Designing a minibinder for a Snodgrassella MerR family regulator

A phenylalanine at the end of a helix, its ring surrounded by binder side chains, is the most distinctive residue of this site. It belongs to a MerR family transcriptional regulator from Snodgrassella, of which the target may be a single domain. Nothing here has been measured: every structure and every effect comes from a prediction model.

Target sequence: MNNIQQDIELSFDDLVRACDNQSSWVLSLIAESVIPATQKPELERYTGYHMAIARRAWRIHRDFDASASATALILQLLDEVEDLRRRG

Starting binder, 71 residues: MSDKEEIISEFIEAVKLAYVKYKRAKKSGKSTKRFKRYADGLEEFYNNVKDLLSDEERKDVEKILKEMRSS

This is the structural model for those sequences.
């Protein structure tokens, strides 16, 4: 079973493809720490979690023309809402 | 579009959460300065989507953002 590397090893290009080939958008997500900050994103390995976040952020940007910083704040607050709901 | 409605609903929840945190900080005597930055970011998104909100939703969001910015 050698699929574990493909399941947890996504490239920067994979994230860009998931964001309609908008590499500058993915770089902006890294700059806002929505995706882990790195100096060499093309050498970094990403997980399916990072792919899911990038796609969610892309939809917010695409559908509402939100900046990367506004998108990052919305995602942060939504994570906190989910945490609060779990506590009751 | 259900995706757009979901994101709008999540935005309103985010505004309400920020307001709860703002009120807790104010009651506890803690700094509320960070909530000016929250209001700035939330207002940017609000200006992009306000035409999609109801009159009641717009009034609620604007009141919250104005109060948080005044800190």
């Amino acid at each position: 079973m050698n699929n574990i590397q493909q399941d947890i090893e996504l490239s920067f290009d994979d994230l860009v493809r998931a964001c309609d080939n908008q590499s500058s958008w993915v770089l902006s997500l890294i700059a806002e720490s929505v995706i882990p900050a790195t100096q060499k994103p093309e050498l970094e390995r990403y997980t399916g979690y990072h792919m899911a976040i990038a796609r969610r952020a892309w939809r917010i940007h695409r559908d509402f023309d939100a900046s990367a910083s506004a998108t990052a704040l919305i995602l942060q607050l939504l994570d906190e809402v989910e945490d609060l709901r779990r506590r009751g | 579009m259900s995706d757009k409605e979901e994101i709008i609903s999540e935005f309103i929840e985010a505004v309400k959460l920020a307001y709860v945190k703002y009120k807790r900080a104010k009651k506890s005597g803690k700094s509320t300065k960070r909530f000016k930055r929250y209001a700035d970011g939330l207002e940017e998104f609000y200006n992009n989507v306000k035409d999609l909100l109801s009159d009641e939703e717009r009034k609620d969001v604007e009141k919250i953002l104005k109060e948080m910015r005044s800190s």

The target's phenylalanine is Phe64. A loop containing Asp65, Ala66 and Ser67 follows it, then a helix presenting Leu73, Ile74, Leu77, Leu78 and Val81. The binder lays its first two helices across this surface, with salt bridges to the target's Arg56, Glu80 and Arg85. Every substitution is in the binder, and each mutant is compared with the parent, the best design up to that point.

Q: What does Lys4→Arg do?

A: The predicted interaction is essentially unchanged, so the parent stays. Lys4, early in the binder's first helix, lies against the target's Asp63 and Phe64. Arginine keeps only the Phe64 contact, while the binder's Asp3 gains a salt bridge to the target's Arg59. With the positive charge preserved, these shifts may simply cancel.

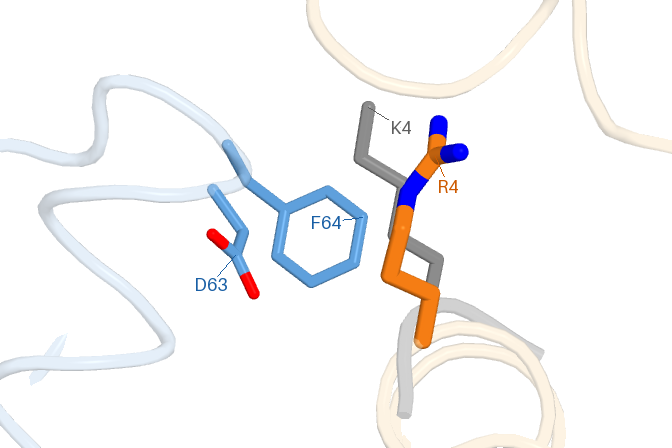
Lys4→Arg beside the target's Asp63 and Phe64, with the old side chain gray, the new one orange and target residues blue. Only one of the repeated predictions is pictured each time, with dashes for its possible hydrogen bonds; the text follows the consensus of the predictions, so the two can differ.

Q: How does Leu17→Trp fare?

A: It is expected to enhance affinity greatly, and becomes the parent. Leu17, on the first helix, touches the target's Leu77, Glu80 and Val81. Tryptophan keeps these contacts, reaches Leu84 and hydrogen bonds to Glu80. Nearby, the binder's Glu13, Ala14 and Ala18 gain contacts with the target's Val81, Leu78 and Leu77, respectively. The indole probably suits this patch because it offers both a broad nonpolar face for the leucines and an NH for the carboxylate.

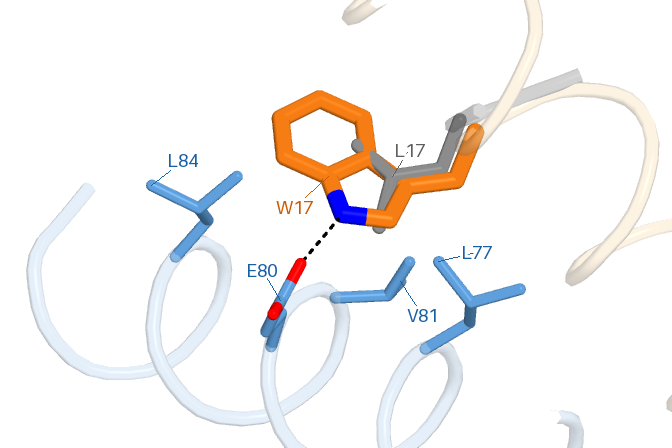
Leu17→Trp with the target's Leu77, Glu80, Val81 and Leu84.

Q: What about Glu10→Val + Phe11→Trp?

A: The pair comes out far behind in the prediction and is dropped. On the first helix, Val10 still touches the target's Leu78 but cannot make Glu10's salt bridge to Arg56. The binder's residue 11 meets the target's Ile74 with either ring. The lost charge pair is the likelier cause, though the two substitutions are not separated here.

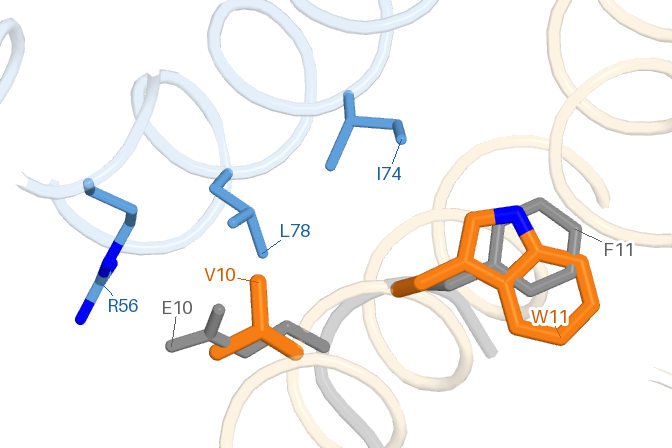
Glu10→Val + Phe11→Trp with the target's Arg56, Ile74 and Leu78.

Q: What happens with Leu42→Met + Phe45→Tyr?

A: The modelled interaction gets much weaker, and the parent is kept. Both positions are on the binder's second helix, where Leu42 rests on the target's Leu73 and Leu77, and Phe45 nestles among Ile60, Phe64, Ala66 and Ile74. The mutant cannot be placed reliably, so its contacts are unknown. A hydroxyl in that nonpolar pocket could be costly, as could trading leucine's branched shape for a flexible chain.

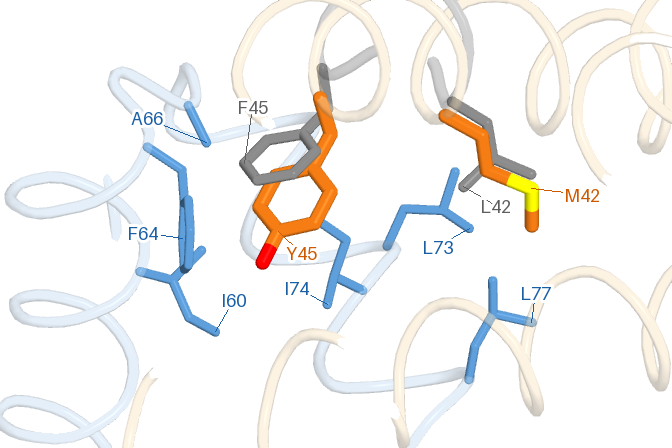
Leu42→Met + Phe45→Tyr with the target's Ile60, Phe64, Ala66, Leu73, Ile74 and Leu77.

Q: And Glu13→Ile + Leu42→Tyr?

A: These are expected to hurt considerably and are not kept. The binder's Glu13 lies along the target's Leu78 and Val81 and pairs with Arg85, a salt bridge isoleucine cannot form. Tyrosine may also be too bulky for Leu42's place against the target's Leu73 and Leu77. Either could be responsible, and the prediction offers no dependable arrangement to inspect.

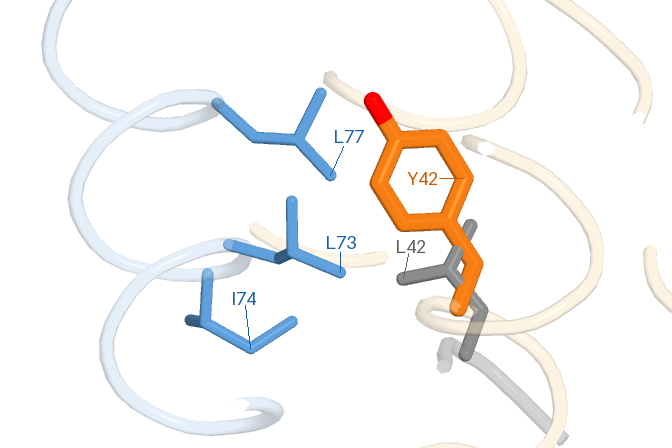
Leu42→Tyr with the target's Leu73, Ile74 and Leu77.

Q: What is the effect of Ile7→Tyr?

A: It is expected to reduce affinity, so Ile7 stays. Both side chains reach from the first helix to the target's Arg59, Ile60 and Phe64, but the losses lie elsewhere. The binder's Lys4 leaves the target's Asp63, Ile8 leaves Phe64 and Phe11 leaves Ile74. The larger ring seems to hold its place at its neighbours' expense.

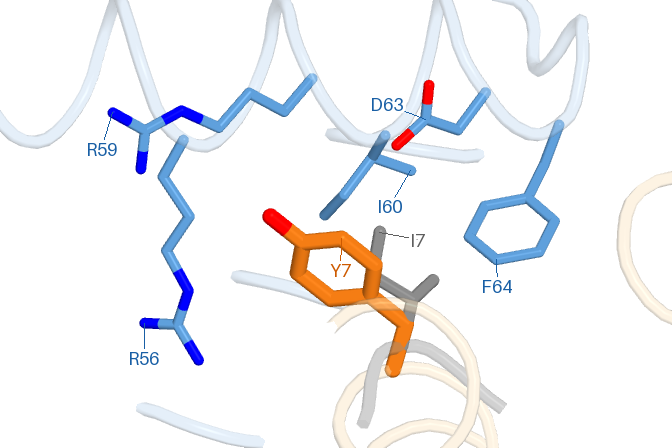
Ile7→Tyr with the target's Arg56, Arg59, Ile60, Asp63 and Phe64.

Q: Where does Glu44→Lys land?

A: Far behind the parent in the prediction, so it is set aside. Glu44, on the second helix, hydrogen bonds to Ser67 in the target's loop. The mutant's position on the target is uncertain, but lysine's charged amine cannot accept hydrogen bonds as a carboxylate does, which may explain the loss.

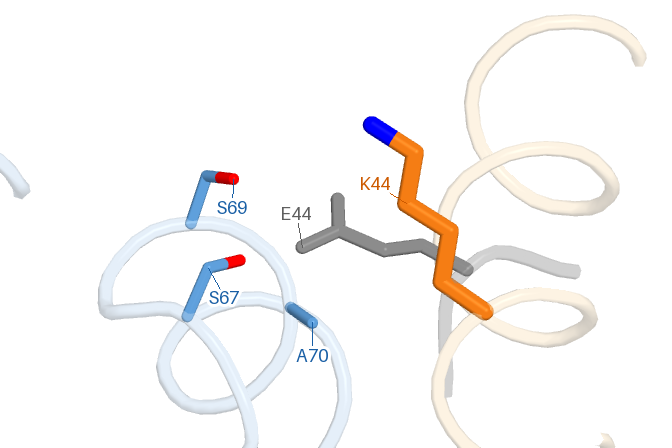
Glu44→Lys with the target's Ser67, Ser69 and Ala70.

Q: What follows from Asn48→Tyr?

A: Predicted affinity falls sharply, and the parent stands. Asn48, a turn further along the second helix, hydrogen bonds to the backbone of the target's Phe64. No trustworthy complex emerges with tyrosine. Its rigid ring may be unable to fit against the loop while bringing a donor to the backbone.

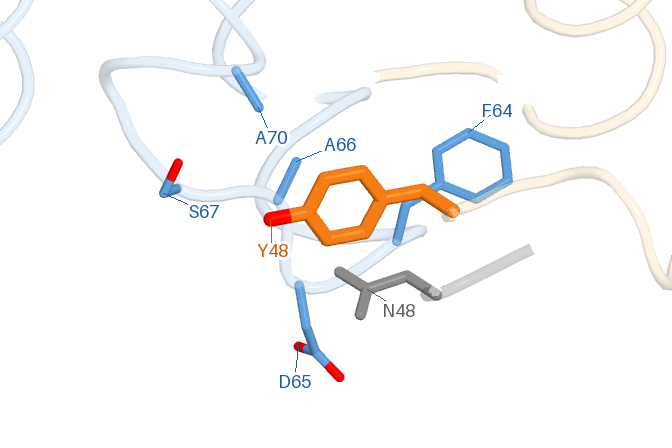
Asn48→Tyr with the target's Phe64, Asp65, Ala66, Ser67 and Ala70.

Q: How does Ala18→Val compare?

A: The modelled interaction becomes far weaker, so alanine remains. The binder's Ala18 sits next to Trp17 and touches the target's Leu77. The mutant's docking is too uncertain to read. Valine may crowd a tight space, and its branching near the backbone also suits a helix less well.

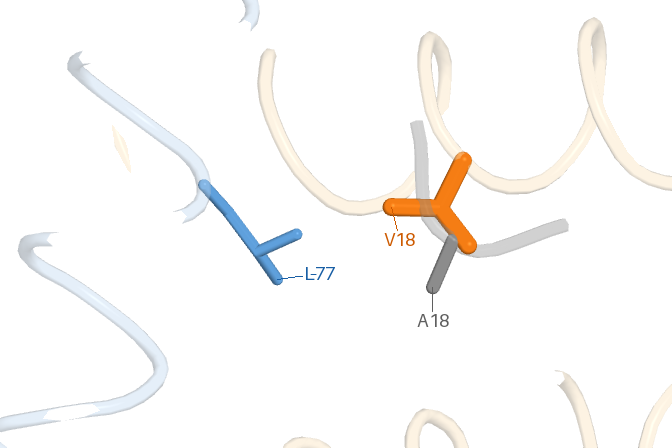
Ala18→Val beside the target's Leu77.

Q: What does Val49→Phe bring?

A: It is expected to hurt a great deal and is discarded. Valine and phenylalanine both touch the target's Phe64 from the second helix, so the ring adds no new partner. Further away, the binder's Glu13 loses contact with the target's Val81. Extra bulk may shift the binder, but the contacts do not account for so large a drop.

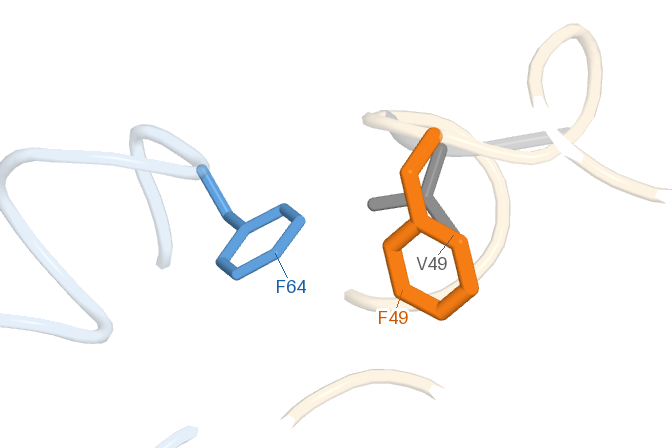
Val49→Phe beside the target's Phe64.

Q: What about Glu44→Phe?

A: This mutant comes out well behind in the prediction, by a large margin, and Glu44 is retained. Phenylalanine cannot reproduce the side-chain hydrogen bond to the target's Ser67, and again the binder has no reliable placement. Since lysine and phenylalanine differ so much, the shared loss of the carboxylate is the simplest explanation.

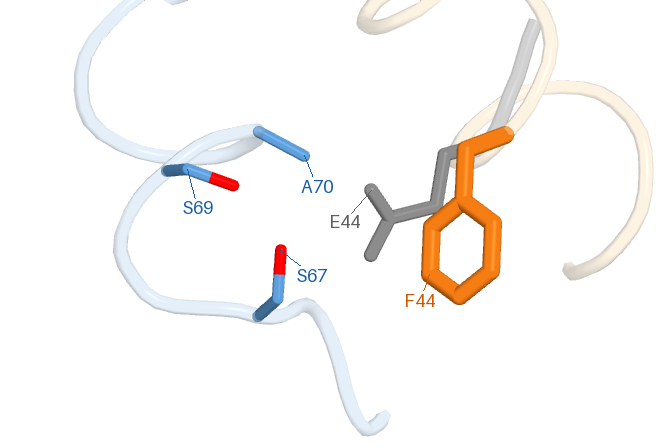
Glu44→Phe, overlaid on the parent's pose, with the target's Ser67, Ser69 and Ala70.

Q: How does Ile7→Arg + Glu13→Arg do?

A: It is expected to reduce affinity, leaving the parent in place. Arg7 keeps the target's Ile60 and Phe64 but loses Arg59, and the binder's Phe11 comes away from Ile74. Arg13 only grazes the target's Leu78, giving up Val81 and the salt bridge to Arg85. Each substitution puts a positive charge near a target arginine, so repulsion could contribute at either site.

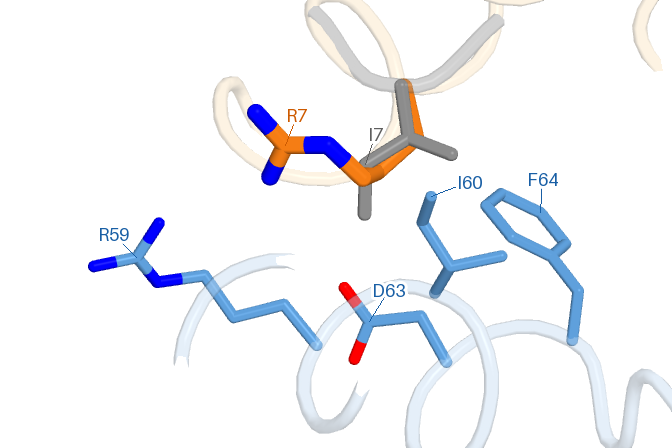
Ile7→Arg with the target's Arg59, Ile60, Asp63 and Phe64.

Q: What comes of Phe11→Trp + Asn48→Lys?

A: The modelled interaction gets stronger, and this mutant becomes the parent. Trp11 touches the target's Ile74, as phenylalanine did. Lys48 replaces the hydrogen bond to the target's Phe64 backbone with one to the Asp65 backbone, and lies along Asp65 and Ala66. A flexible donor plausibly follows this loop better than tyrosine could. Neither substitution is tested alone, so the credit belongs to the pair, though Trp11's presence here points further toward Val10 as the earlier problem.

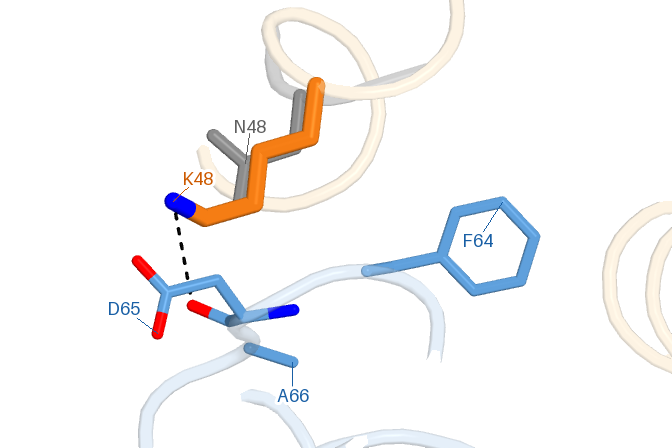
Asn48→Lys with the target's Phe64, Asp65 and Ala66.

Q: What does Tyr38→His + Arg69→Lys change?

A: The prediction is about level, and neither is adopted. Tyr38, on the second helix, touches the target's Leu73 and Leu77 and hydrogen bonds to Gln76, whereas the smaller histidine keeps only Leu73. The binder's residue 69, on its third helix, has no lasting target contact in either form. The contacts do not show why the losses at position 38 cost so little.

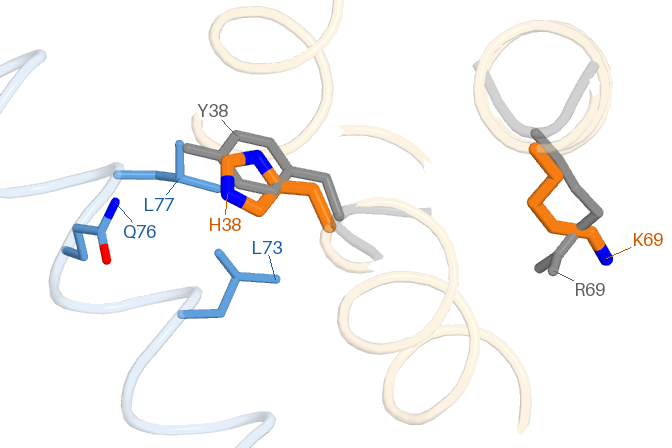
Tyr38→His + Arg69→Lys with the target's Leu73, Gln76 and Leu77.

Q: And Glu13→Asp + Lys21→Leu?

A: Together they are expected to reduce affinity severely, and are rejected. Two salt bridges from the first helix disappear: Glu13 to the target's Arg85, and Lys21 to its Glu80. Aspartate keeps the charge but is apparently too short, and just brushes the target's Leu78. Uncharged Leu21 makes only faint contact with the target's Leu77 and Glu80. How the cost divides between them is unknown.

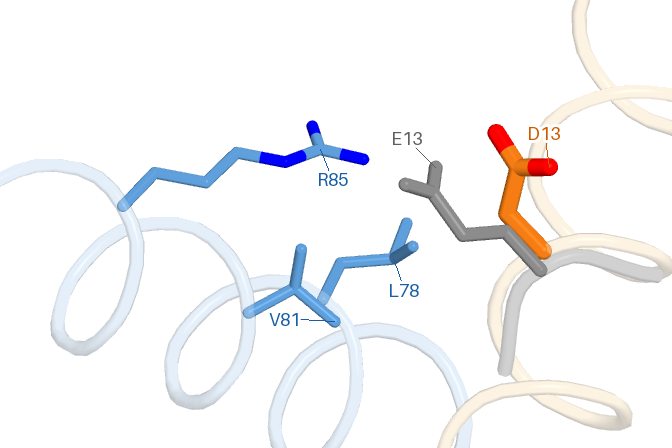
Glu13→Asp with the target's Leu78, Val81 and Arg85.

Q: What happens with Trp17→Leu + Gly41→Leu?

A: Predicted affinity hardly moves, and the parent is unchanged. Leu17 gives up the target's Leu84 and the hydrogen bond to Glu80, while the binder's Ala18 and Leu42 lose Leu77. On the second helix, Gly41 scarcely reaches the target's Ala70 and Leu73, but leucine settles against both and against Ser69. Filling that gap may offset the losses.

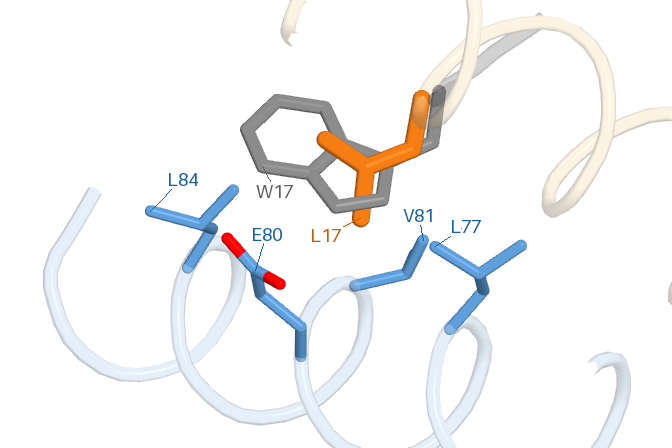
Trp17→Leu with the target's Leu77, Glu80, Val81 and Leu84.

Q: How does Trp17→Lys perform?

A: It comes out behind in the prediction, so tryptophan stays. Of the indole's target partners, lysine keeps only Val81 and forms no salt bridge with nearby Glu80. The binder's Glu13 also loses its bridge to the target's Arg85, and Phe45 loses Ile60. A slim, charged chain probably covers this largely nonpolar patch poorly.

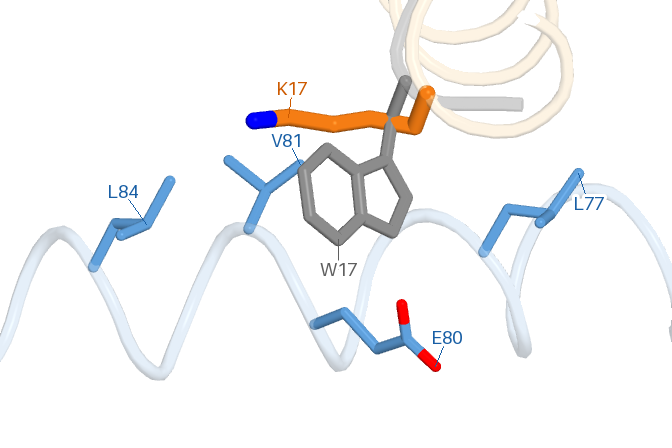
Trp17→Lys with the target's Leu77, Glu80, Val81 and Leu84.

Q: What does Trp17→Leu do by itself?

A: The modelled interaction weakens, and the parent is retained. Leucine touches the target's Leu77, Glu80 and Val81 but lacks the reach to Leu84 and the hydrogen bond, and the binder's Ala18 again loses Leu77. Because the same substitution breaks even when joined by Gly41→Leu, Leu41 appears to help in that background. Its effect alongside Trp17 remains untested.

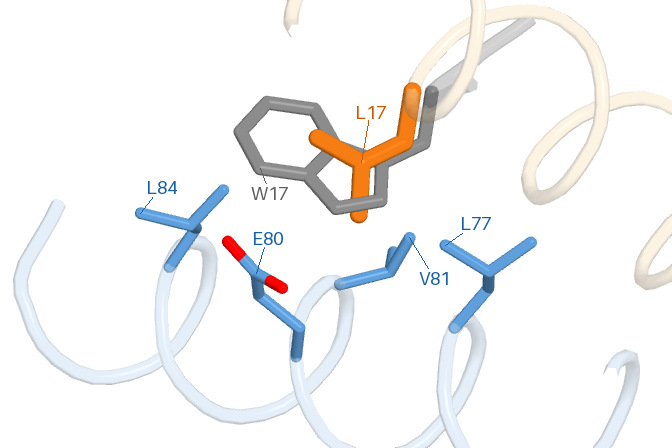
Trp17→Leu with the target's Leu77, Glu80, Val81 and Leu84.

The best design overall carries Phe11→Trp + Leu17→Trp + Asn48→Lys. It comes out far ahead of the starting binder in the prediction, with a confidently modelled interface.

Final sequence: MSDKEEIISEWIEAVKWAYVKYKRAKKSGKSTKRFKRYADGLEEFYNKVKDLLSDEERKDVEKILKEMRSS

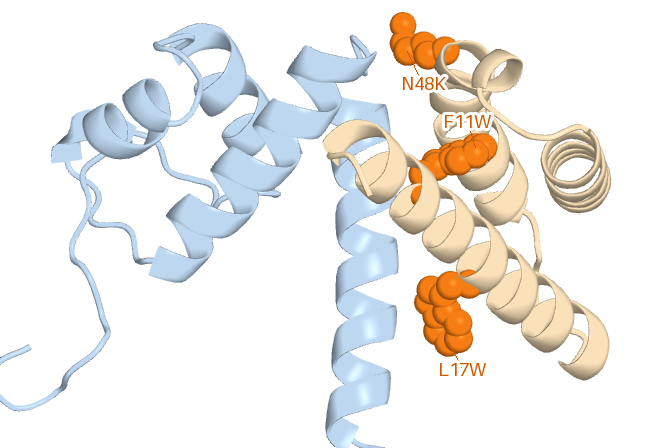
The final complex, with the target pale blue, the binder pale orange and the side chains that differ from the start as orange spheres.

Q: What does this target want from a binder?

A: The predictions favor a close nonpolar fit bordered by well-placed polar groups. The clearest preference is for tryptophan at binder position 17, covering the target's Leu77, Val81 and Leu84 while hydrogen bonding to Glu80. Around the target's Phe64, they favor the compact Ile7 and Val49 over aromatic replacements, and against Leu77 the small Ala18 over valine. The binder's Leu42 and Phe45 seem best left alone, although they are changed only in pairs. Leucine at 41 is a lead worth testing.

Along the target's loop, the predictions favor a carboxylate at binder position 44 for Ser67 and a flexible donor at 48, with Lys48 and Trp11 supported as a pair. They also favor keeping the binder's Glu10, Glu13 and Lys21 opposite the target's Arg56, Arg85 and Glu80, again on evidence from double mutants. The changes to avoid are those that remove, shorten or reverse these charges, or add bulk where the fit already looks snug.